Side-chain swaps in a minibinder against an Anaerosphaera DUF4364 protein

Target, a DUF4364 domain-containing protein or one domain of it: MDLNKLELAQSKLLLLYIVKGADNLFNDEKLTKFVLELDLLNFFYFKQYTEELIESNFLCLDSNDNYHITTDGLNTLDMFLDKLPKDILEHINTNLNECKRDIISKKSIVSEYYRDDFNRFYVNLAIKEALVDIFNLHLEVPTEDYAQMITKSFEEEPDEFYFKIIKIFDV

Starting binder, 66 residues: NAFRDEMLRLIERELPSPALRAEARAYLDARMRLYAPNPDDLTPESKAVTREWLEEQIERLRRRAQ

Predicted structure:
Amino acid sequence: MDLNKLELAQSKLLLLYIVKGADNLFNDEKLTKFVLELDLLNFFYFKQYTEELIESNFLCLDSNDNYHITTDGLNTLDMFLDKLPKDILEHINTNLNECKRDIISKKSIVSEYYRDDFNRFYVNLAIKEALVDIFNLHLEVPTEDYAQMITKSFEEEPDEFYFKIIKIFDV
Amino acid sequence: NAFRDEMLRLIERELPSPALRAEARAYLDARMRLYAPNPDDLTPESKAVTREWLEEQIERLRRRAQ
């Protein structure tokens, strides 16, 4: 059996399968990490095949740079799905489910400050959980030192900061 | 594209039904696009694999029609 020819088509079909199963949660960084950590392709072939799949209109990127499988990609995957090794597909599914669970449950902390054109300092403090903003604060502060202190403190213990804010409103 | 034309002639010769021919053409076009975005960039090896695979699909389609 000529493994190189089957490996190319197989590799592209496996990429389509991964993007489909990721349910639009994978940007380029996440897809790259997933593929490389499963040792499915080296980085060079991964980039080449992904670019070819986009050029063939089997994949596309949305406005958030997340990968989507197209209708043509879905139809092509369905045509050839029975030719893919079932044990590899099960391995992919298990790792996809774990990765998706981690993305959905992961807290994302924003703790930054900036200076405007009038030398006023502002802080942006946010907590996102399960892709939902649960805390978002934009506040002018008196000095850069104060901005640095607030953003450092928030990044170290964001939940404590949030609970203190909630307690202020406890009436 | 000379390879695609050759494969289309094979489909016409081996499948009598217009519906089966249309299905086989869809399989051919999807397979070729999978190997290369531009059909002129297909290698001799990818052409050989595609021909062998298409012949298997044609046989499957013939059995389904019986």
């Amino acid at each position: 059996m000529d493994l190189n020819k089957l490996e190319l088509a197989q590799s592209k079909l496996l990429l389509l399968y991964i993007v489909k199963g990721a349910d639009n949660l994978f940007n380029d960084e996440k897809l790259t990490k997933f593929v490389l950590e499963l040792d499915l392709l080296n980085f060079f072939y991964f980039k080449q095949y992904t670019e070819e799949l986009i050029e063939s209109n089997f994949l596309c990127l949305d406005s958030n740079d997340n990968y989507h499988i197209t209708t043509d990609g879905l139809n092509t995957l369905d045509m050839f799905l029975d030719k893919l090794p079932k044990d590899i597909l099960e391995h992919i599914n298990t790792n996809l489910n774990e990765c998706k669970r981690d993305i959905i449950s992961k807290k994302s902390i924003v703790s930054e400050y900036y200076r405007d054109d009038f030398n006023r300092f502002y802080v942006n403090l946010a907590i996102k959980e399960a892709l939902v903003d649960i805390f978002n604060l934009h506040l002018e502060v008196p000095t850069e030192d104060y901005a640095q202190m607030i953003t450092k403190s928030f990044e170290e213990e964001p939940d404590e900061f949030y609970f203190k804010i909630i307690k202020i409103f406890d009436v | 594209n000379a390879f695609r034309d050759e494969m289309l002639r094979l489909i016409e010769r081996e499948l009598p039904s217009p519906a089966l021919r249309a299905e086989a053409r869809a399989y051919l076009d999807a397979r070729m696009r999978l190997y290369a975005p531009n059909p002129d960039d297909l290698t001799p090896e990818s052409k050989a694999v595609t021909r062998e695979w298409l012949e298997e699909q044609i046989e499957r389609l013939r059995r389904r029609a019986q």

The site is mostly helical. Target residues A9, L13, F58, M79 and F80 provide a nonpolar surface, accompanied by polar groups such as K12, S56, D72 and K83. The binder meets it with helix 2, the following loop and helix 3. All structures and binding changes here are a model's predictions, not experimental observations. Each round makes one or more swaps in the incumbent, the best design so far.

Round 1 makes R33E/E45D. Binder R33, on helix 2, forms a salt bridge with target D72, lies against F58 and hydrogen-bonds with S56, while binder E45, on helix 3, has no lasting target contact. Predicted affinity decreases sharply, and the model cannot place the variant with confidence. An acid facing D72 would turn attraction into repulsion, though the two swaps are not separated.

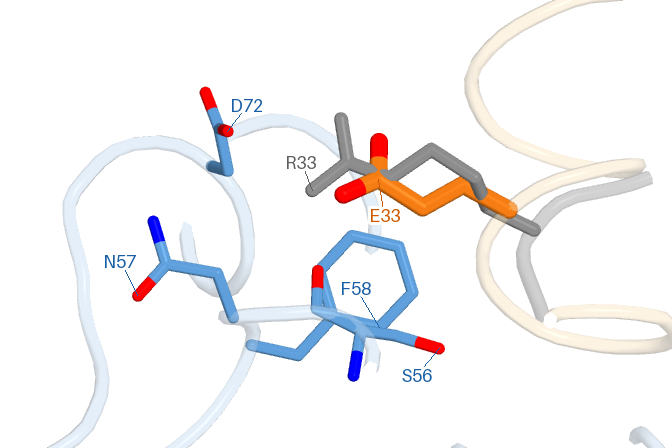
R33E on the earlier pose near target S56, F58 and D72; close-ups show the old side chain in gray, the new in orange and target residues in blue. The close-ups each come from a single predicted structure, whose polar contacts are dashed; the text counts only contacts that most of the models share.

Round 2 tries P37E in the binder's loop, where the proline rests against target E52 and E55. The swap is predicted to be very harmful. No reliable pose emerges. Glutamate would bring negative charge to two acids, and losing proline may also loosen the loop.

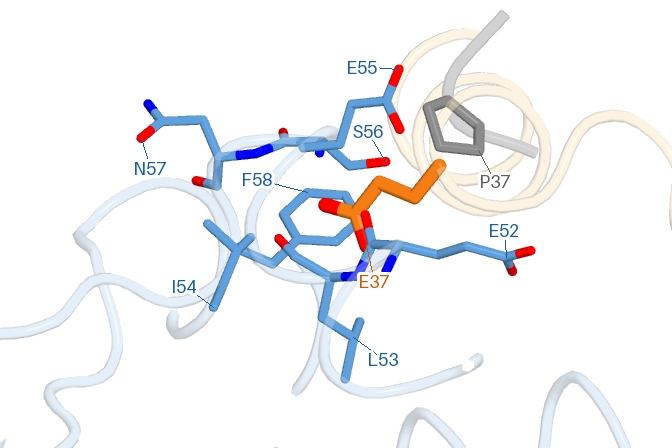
P37E on the earlier pose, with target residues E52 through F58.

Round 3 combines R33M/A36L, replacing the arginine paired with target D72 and a loop alanine that only grazes target K12. Predicted binding is much weaker, and the binder's placement is uncertain. Methionine is long but cannot form a salt bridge, which may explain the loss; the bulkier leucine could also contribute.

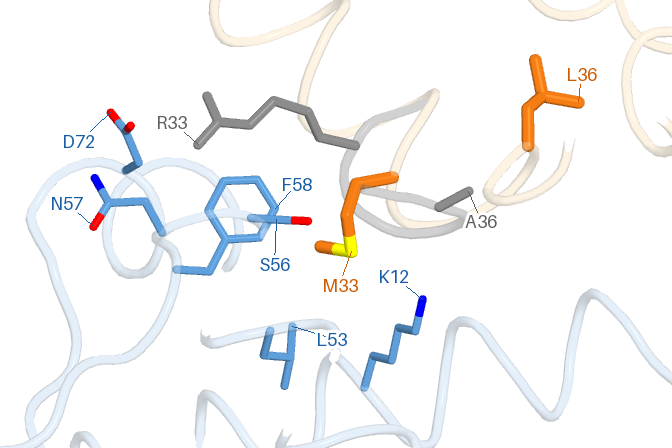
R33M/A36L, with target K12, S56, F58 and D72.

In round 4, R33M/R60K changes the same arginine along with binder R60, which sits on helix 3 near the like charge of target K83. The pair is predicted to impair binding severely, leaving no trustworthy pose. Lysine preserves the charge at 60, so suspicion falls on R33M, the swap shared with round 3.

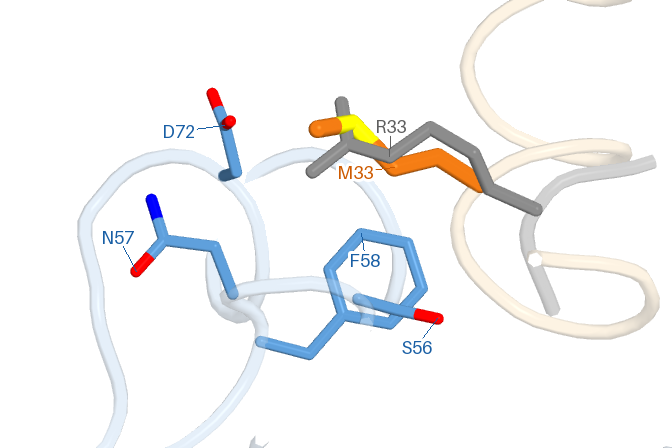
R33M on the earlier pose, beside target S56, F58 and D72.

Round 5 introduces L34V/E56R. Binder L34, on helix 2, nestles among target A9, K12, L13, F58 and F80, and its backbone hydrogen-bonds to K12. Binder E56 just brushes target K83. Predicted affinity drops steeply, without a dependable pose. Valine may be too short for the hollow and suits a helix less well, while arginine would put positive charge near K83. Either could be responsible.

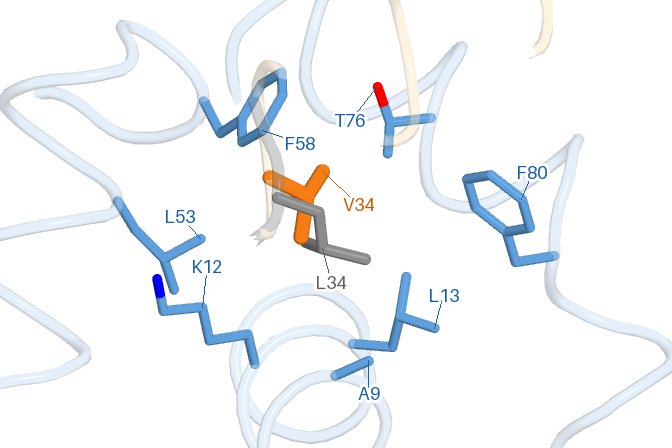
L34V on the earlier pose, among target A9, K12, L13, F58 and F80.

Round 6 tests A36Y alone, at the loop alanine that skims target K12. Predicted binding is far weaker, and the variant has no well-defined placement. So slight a contact does not explain this, although a large ring might disturb the loop's shape.

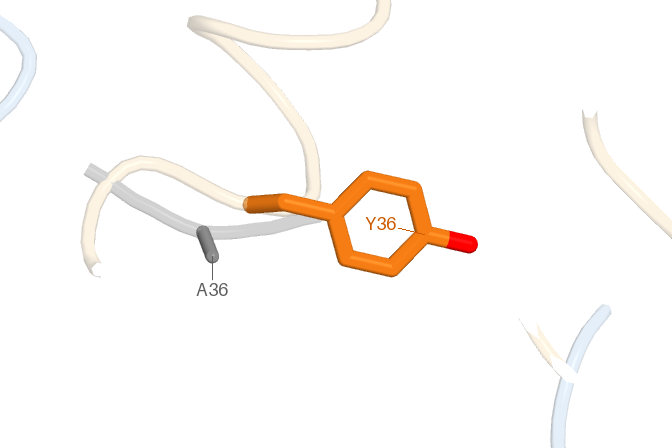
A36Y on the earlier pose, with no target residue close enough to draw.

Round 7 makes L34F/E45Q, changing the leucine beside target L13 and F58 and the binder glutamate that has no steady partner. Together they are predicted to be very harmful. The pose is unreliable, but a rigid ring may simply not fit where leucine does. An effect of E45Q cannot be excluded.

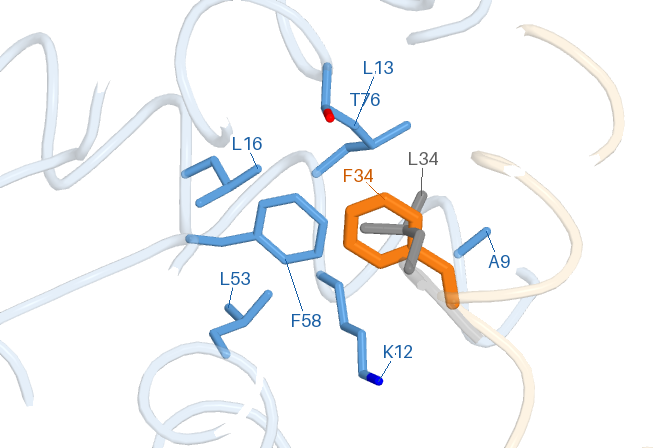
L34F, with target A9, K12, L13, L16 and F58.

Round 8 puts L34E into the same largely nonpolar hollow of the target. Predicted affinity decreases, though less drastically than in the preceding rounds. The model again settles on no convincing pose. Burying a carboxylate among nonpolar side chains is probably costly.

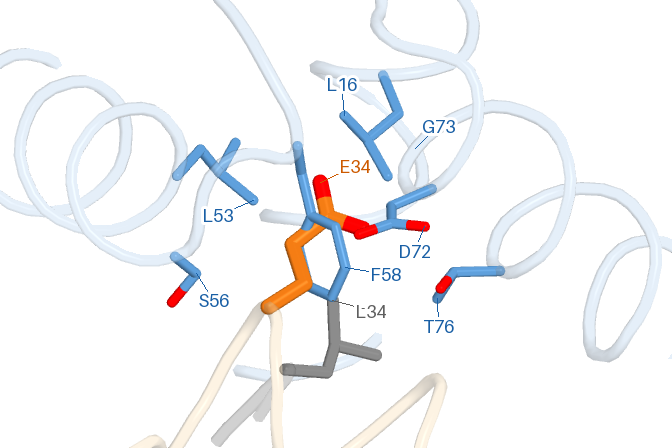
L34E on the earlier pose, near target L16, L53, F58 and T76.

Round 9 applies A30S/Y35F to helix 2. Binder A30 touches target M79 and F80. Binder Y35 lies against target L8 and A9 and hydrogen-bonds to K12 and the backbone of K5. Predicted affinity increases greatly, and this variant becomes the incumbent. S30 keeps the alanine's contacts, while F35 retains only L8. Elsewhere, binder Y27 reaches target F80, binder R31 pairs with target E7, and the backbone of binder A36 bonds to target K12; binder R33 loses one hydrogen bond to target S56. The helix may seat better without the tyrosine hydroxyl, but neither swap can be credited alone.

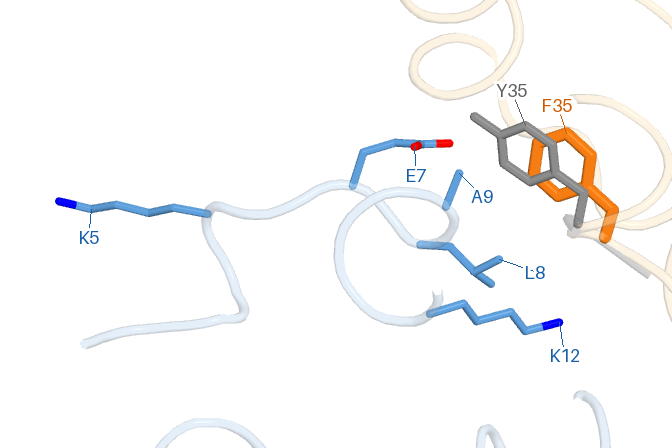
Y35F, with target K5, E7, L8, A9 and K12.

Round 10 tries R31Y/W53D. Binder R31 bridges to target E7 and touches F80, and binder W53, on helix 3, covers target Q10, L13, F80 and K83. Predicted binding is much weaker. The pose shifts, with Y31 keeping only F80 and D53 forming a salt bridge with K83. Binder Y27 also leaves target M79. A new ion pair probably cannot replace the tryptophan's broad packing, although R31Y may share the blame.

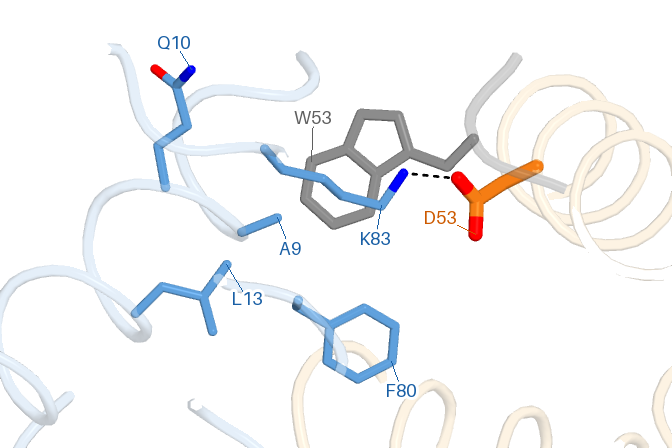
W53D, with target A9, Q10, L13, F80 and K83.

Round 11 makes R33L/L34T. In the incumbent, binder R33 engages target S56, F58 and D72, and binder L34 contacts target A9, L13, F58 and T76. The combination is predicted to impair binding heavily, with no secure placement. It removes both a salt bridge and much nonpolar surface, and either loss might suffice.

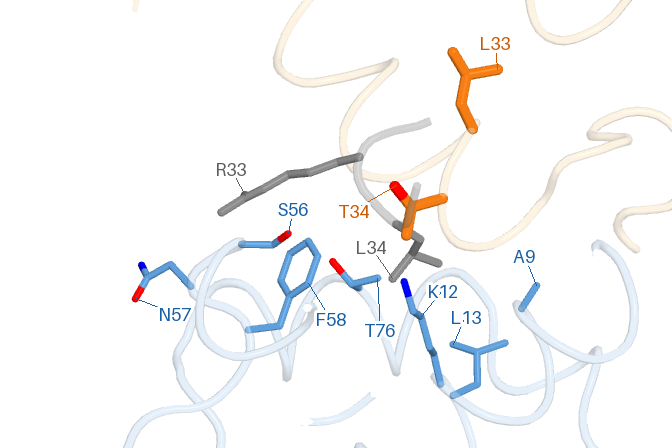
R33L/L34T, with target A9, K12, L13, S56 and F58.

Round 12 swaps F35L, where the binder's ring leans on target L8. This is predicted to be helpful, and the variant takes over as incumbent, with S30 retained. L35 still touches L8, and binder W53 now also reaches target A9. A smaller side chain may let the binder settle closer.

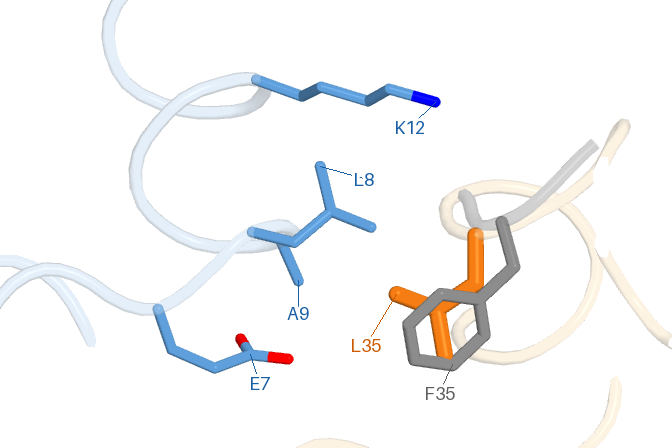
F35L, with target E7, L8, A9 and K12.

Round 13 tests E52M on the binder's helix 3, at a glutamate with no persistent target contact. Predicted affinity decreases sharply, and the pose becomes uncertain. The contacts offer no explanation; the glutamate might support the binder's own fold.

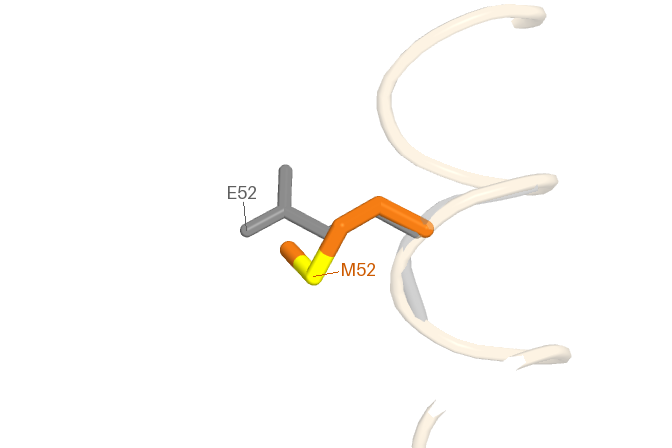
Binder E52M on the earlier pose, with no target residue near enough to show.

Round 14 makes L35W at the binder leucine next to target L8. The swap is predicted to be very harmful. The binder moves, W35 finds no steady partner, and binder W53 loses target A9. The indole is probably too bulky for this spot, consistent with leucine being favored over phenylalanine.

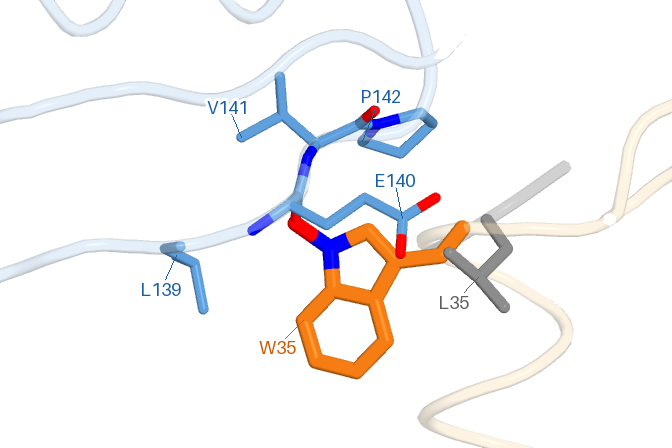
L35W, with the old binder laid onto the new pose beside target L139, E140, V141 and P142.

Round 15 tries R33I alone, replacing the binder arginine that links target S56, F58 and D72. Predicted binding is far weaker, with no credible pose. This isolates position 33. Like glutamate, methionine and leucine, isoleucine lacks the positive, hydrogen-bonding tip that S56 and D72 appear to require.

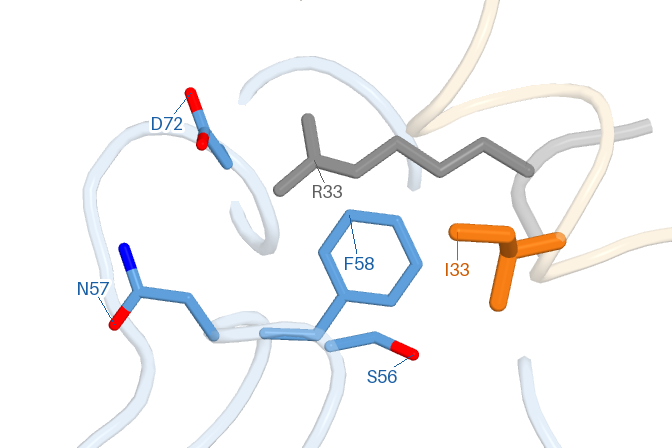
R33I, with target S56, N57, F58 and D72.

Round 16 combines R31A/L35S. Binder R31 contacts target E7 and F80, and binder L35 rests on target L8. The pair is predicted to improve binding and is carried into the new incumbent. A31 keeps F80 but gives up the salt bridge. S35 leaves L8, and its backbone hydrogen-bonds to target K12. Binder R33 now also packs against target S56. Trimming both side chains may let helix 2 sit more snugly, though their separate contributions are unknown.

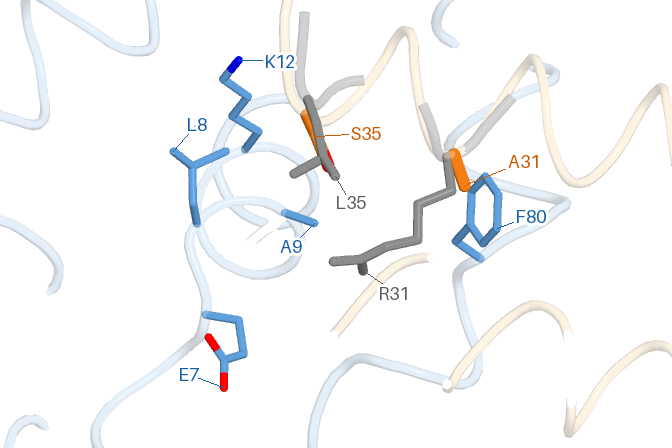
R31A/L35S, with target E7, L8, A9, K12 and F80.

Round 17 makes L34D, at the binder leucine surrounded by target A9, L13, F58 and T76. Predicted affinity falls steeply, and no firm placement results. Aspartate would likely underfill the hollow and bury a charge there. Every replacement tried at 34 differs from leucine in shape or polarity, suggesting that both matter.

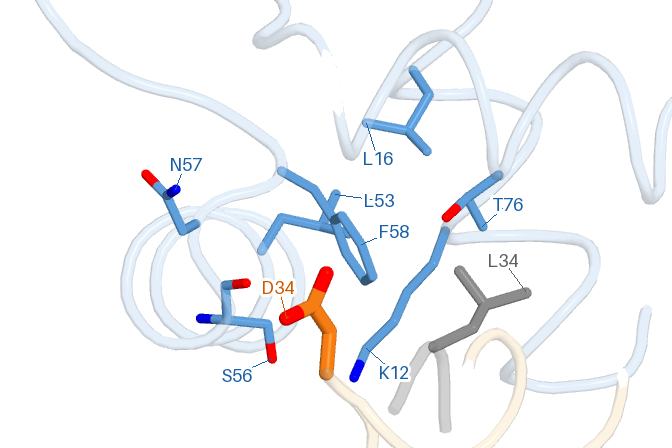
L34D on the earlier pose, near target K12, L16, L53, F58 and T76.

The best design overall is the incumbent from round 16, which differs from the start by A30S/R31A/Y35S. Its predicted binding is much stronger than the starting binder's, and its interface is modelled with confidence.

Final binder: NAFRDEMLRLIERELPSPALRAEARAYLDSAMRLSAPNPDDLTPESKAVTREWLEEQIERLRRRAQ

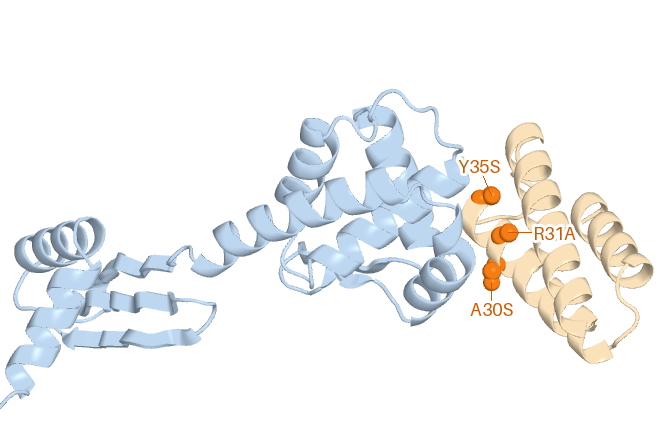
The final complex, with the target in pale blue, the binder in pale orange and the side chains that differ from the start as orange spheres.

For this target, the predictions favor a binder anchored by arginine at 33, against target S56, F58 and D72, and leucine at 34, among target A9, L13, F58 and T76. They also favor keeping proline at 37 beside target E52 and E55 and, on less direct evidence, tryptophan at 53 across target L13 and F80. In the final model, binder Y27 covers target M79 and F80, and binder E56 and R60 form salt bridges with target K83 and D82, respectively.

Around these anchors, the predictions favor small side chains at binder positions 30, 31 and 35, although S30, A31 and S35 each arrive with a second swap. They disfavor acids at 33, 34 and 37, nonpolar replacements at 33, and large rings at 35 and 36. They also favor leaving binder E52 in place, since a residue without a steady target contact is not necessarily free to change.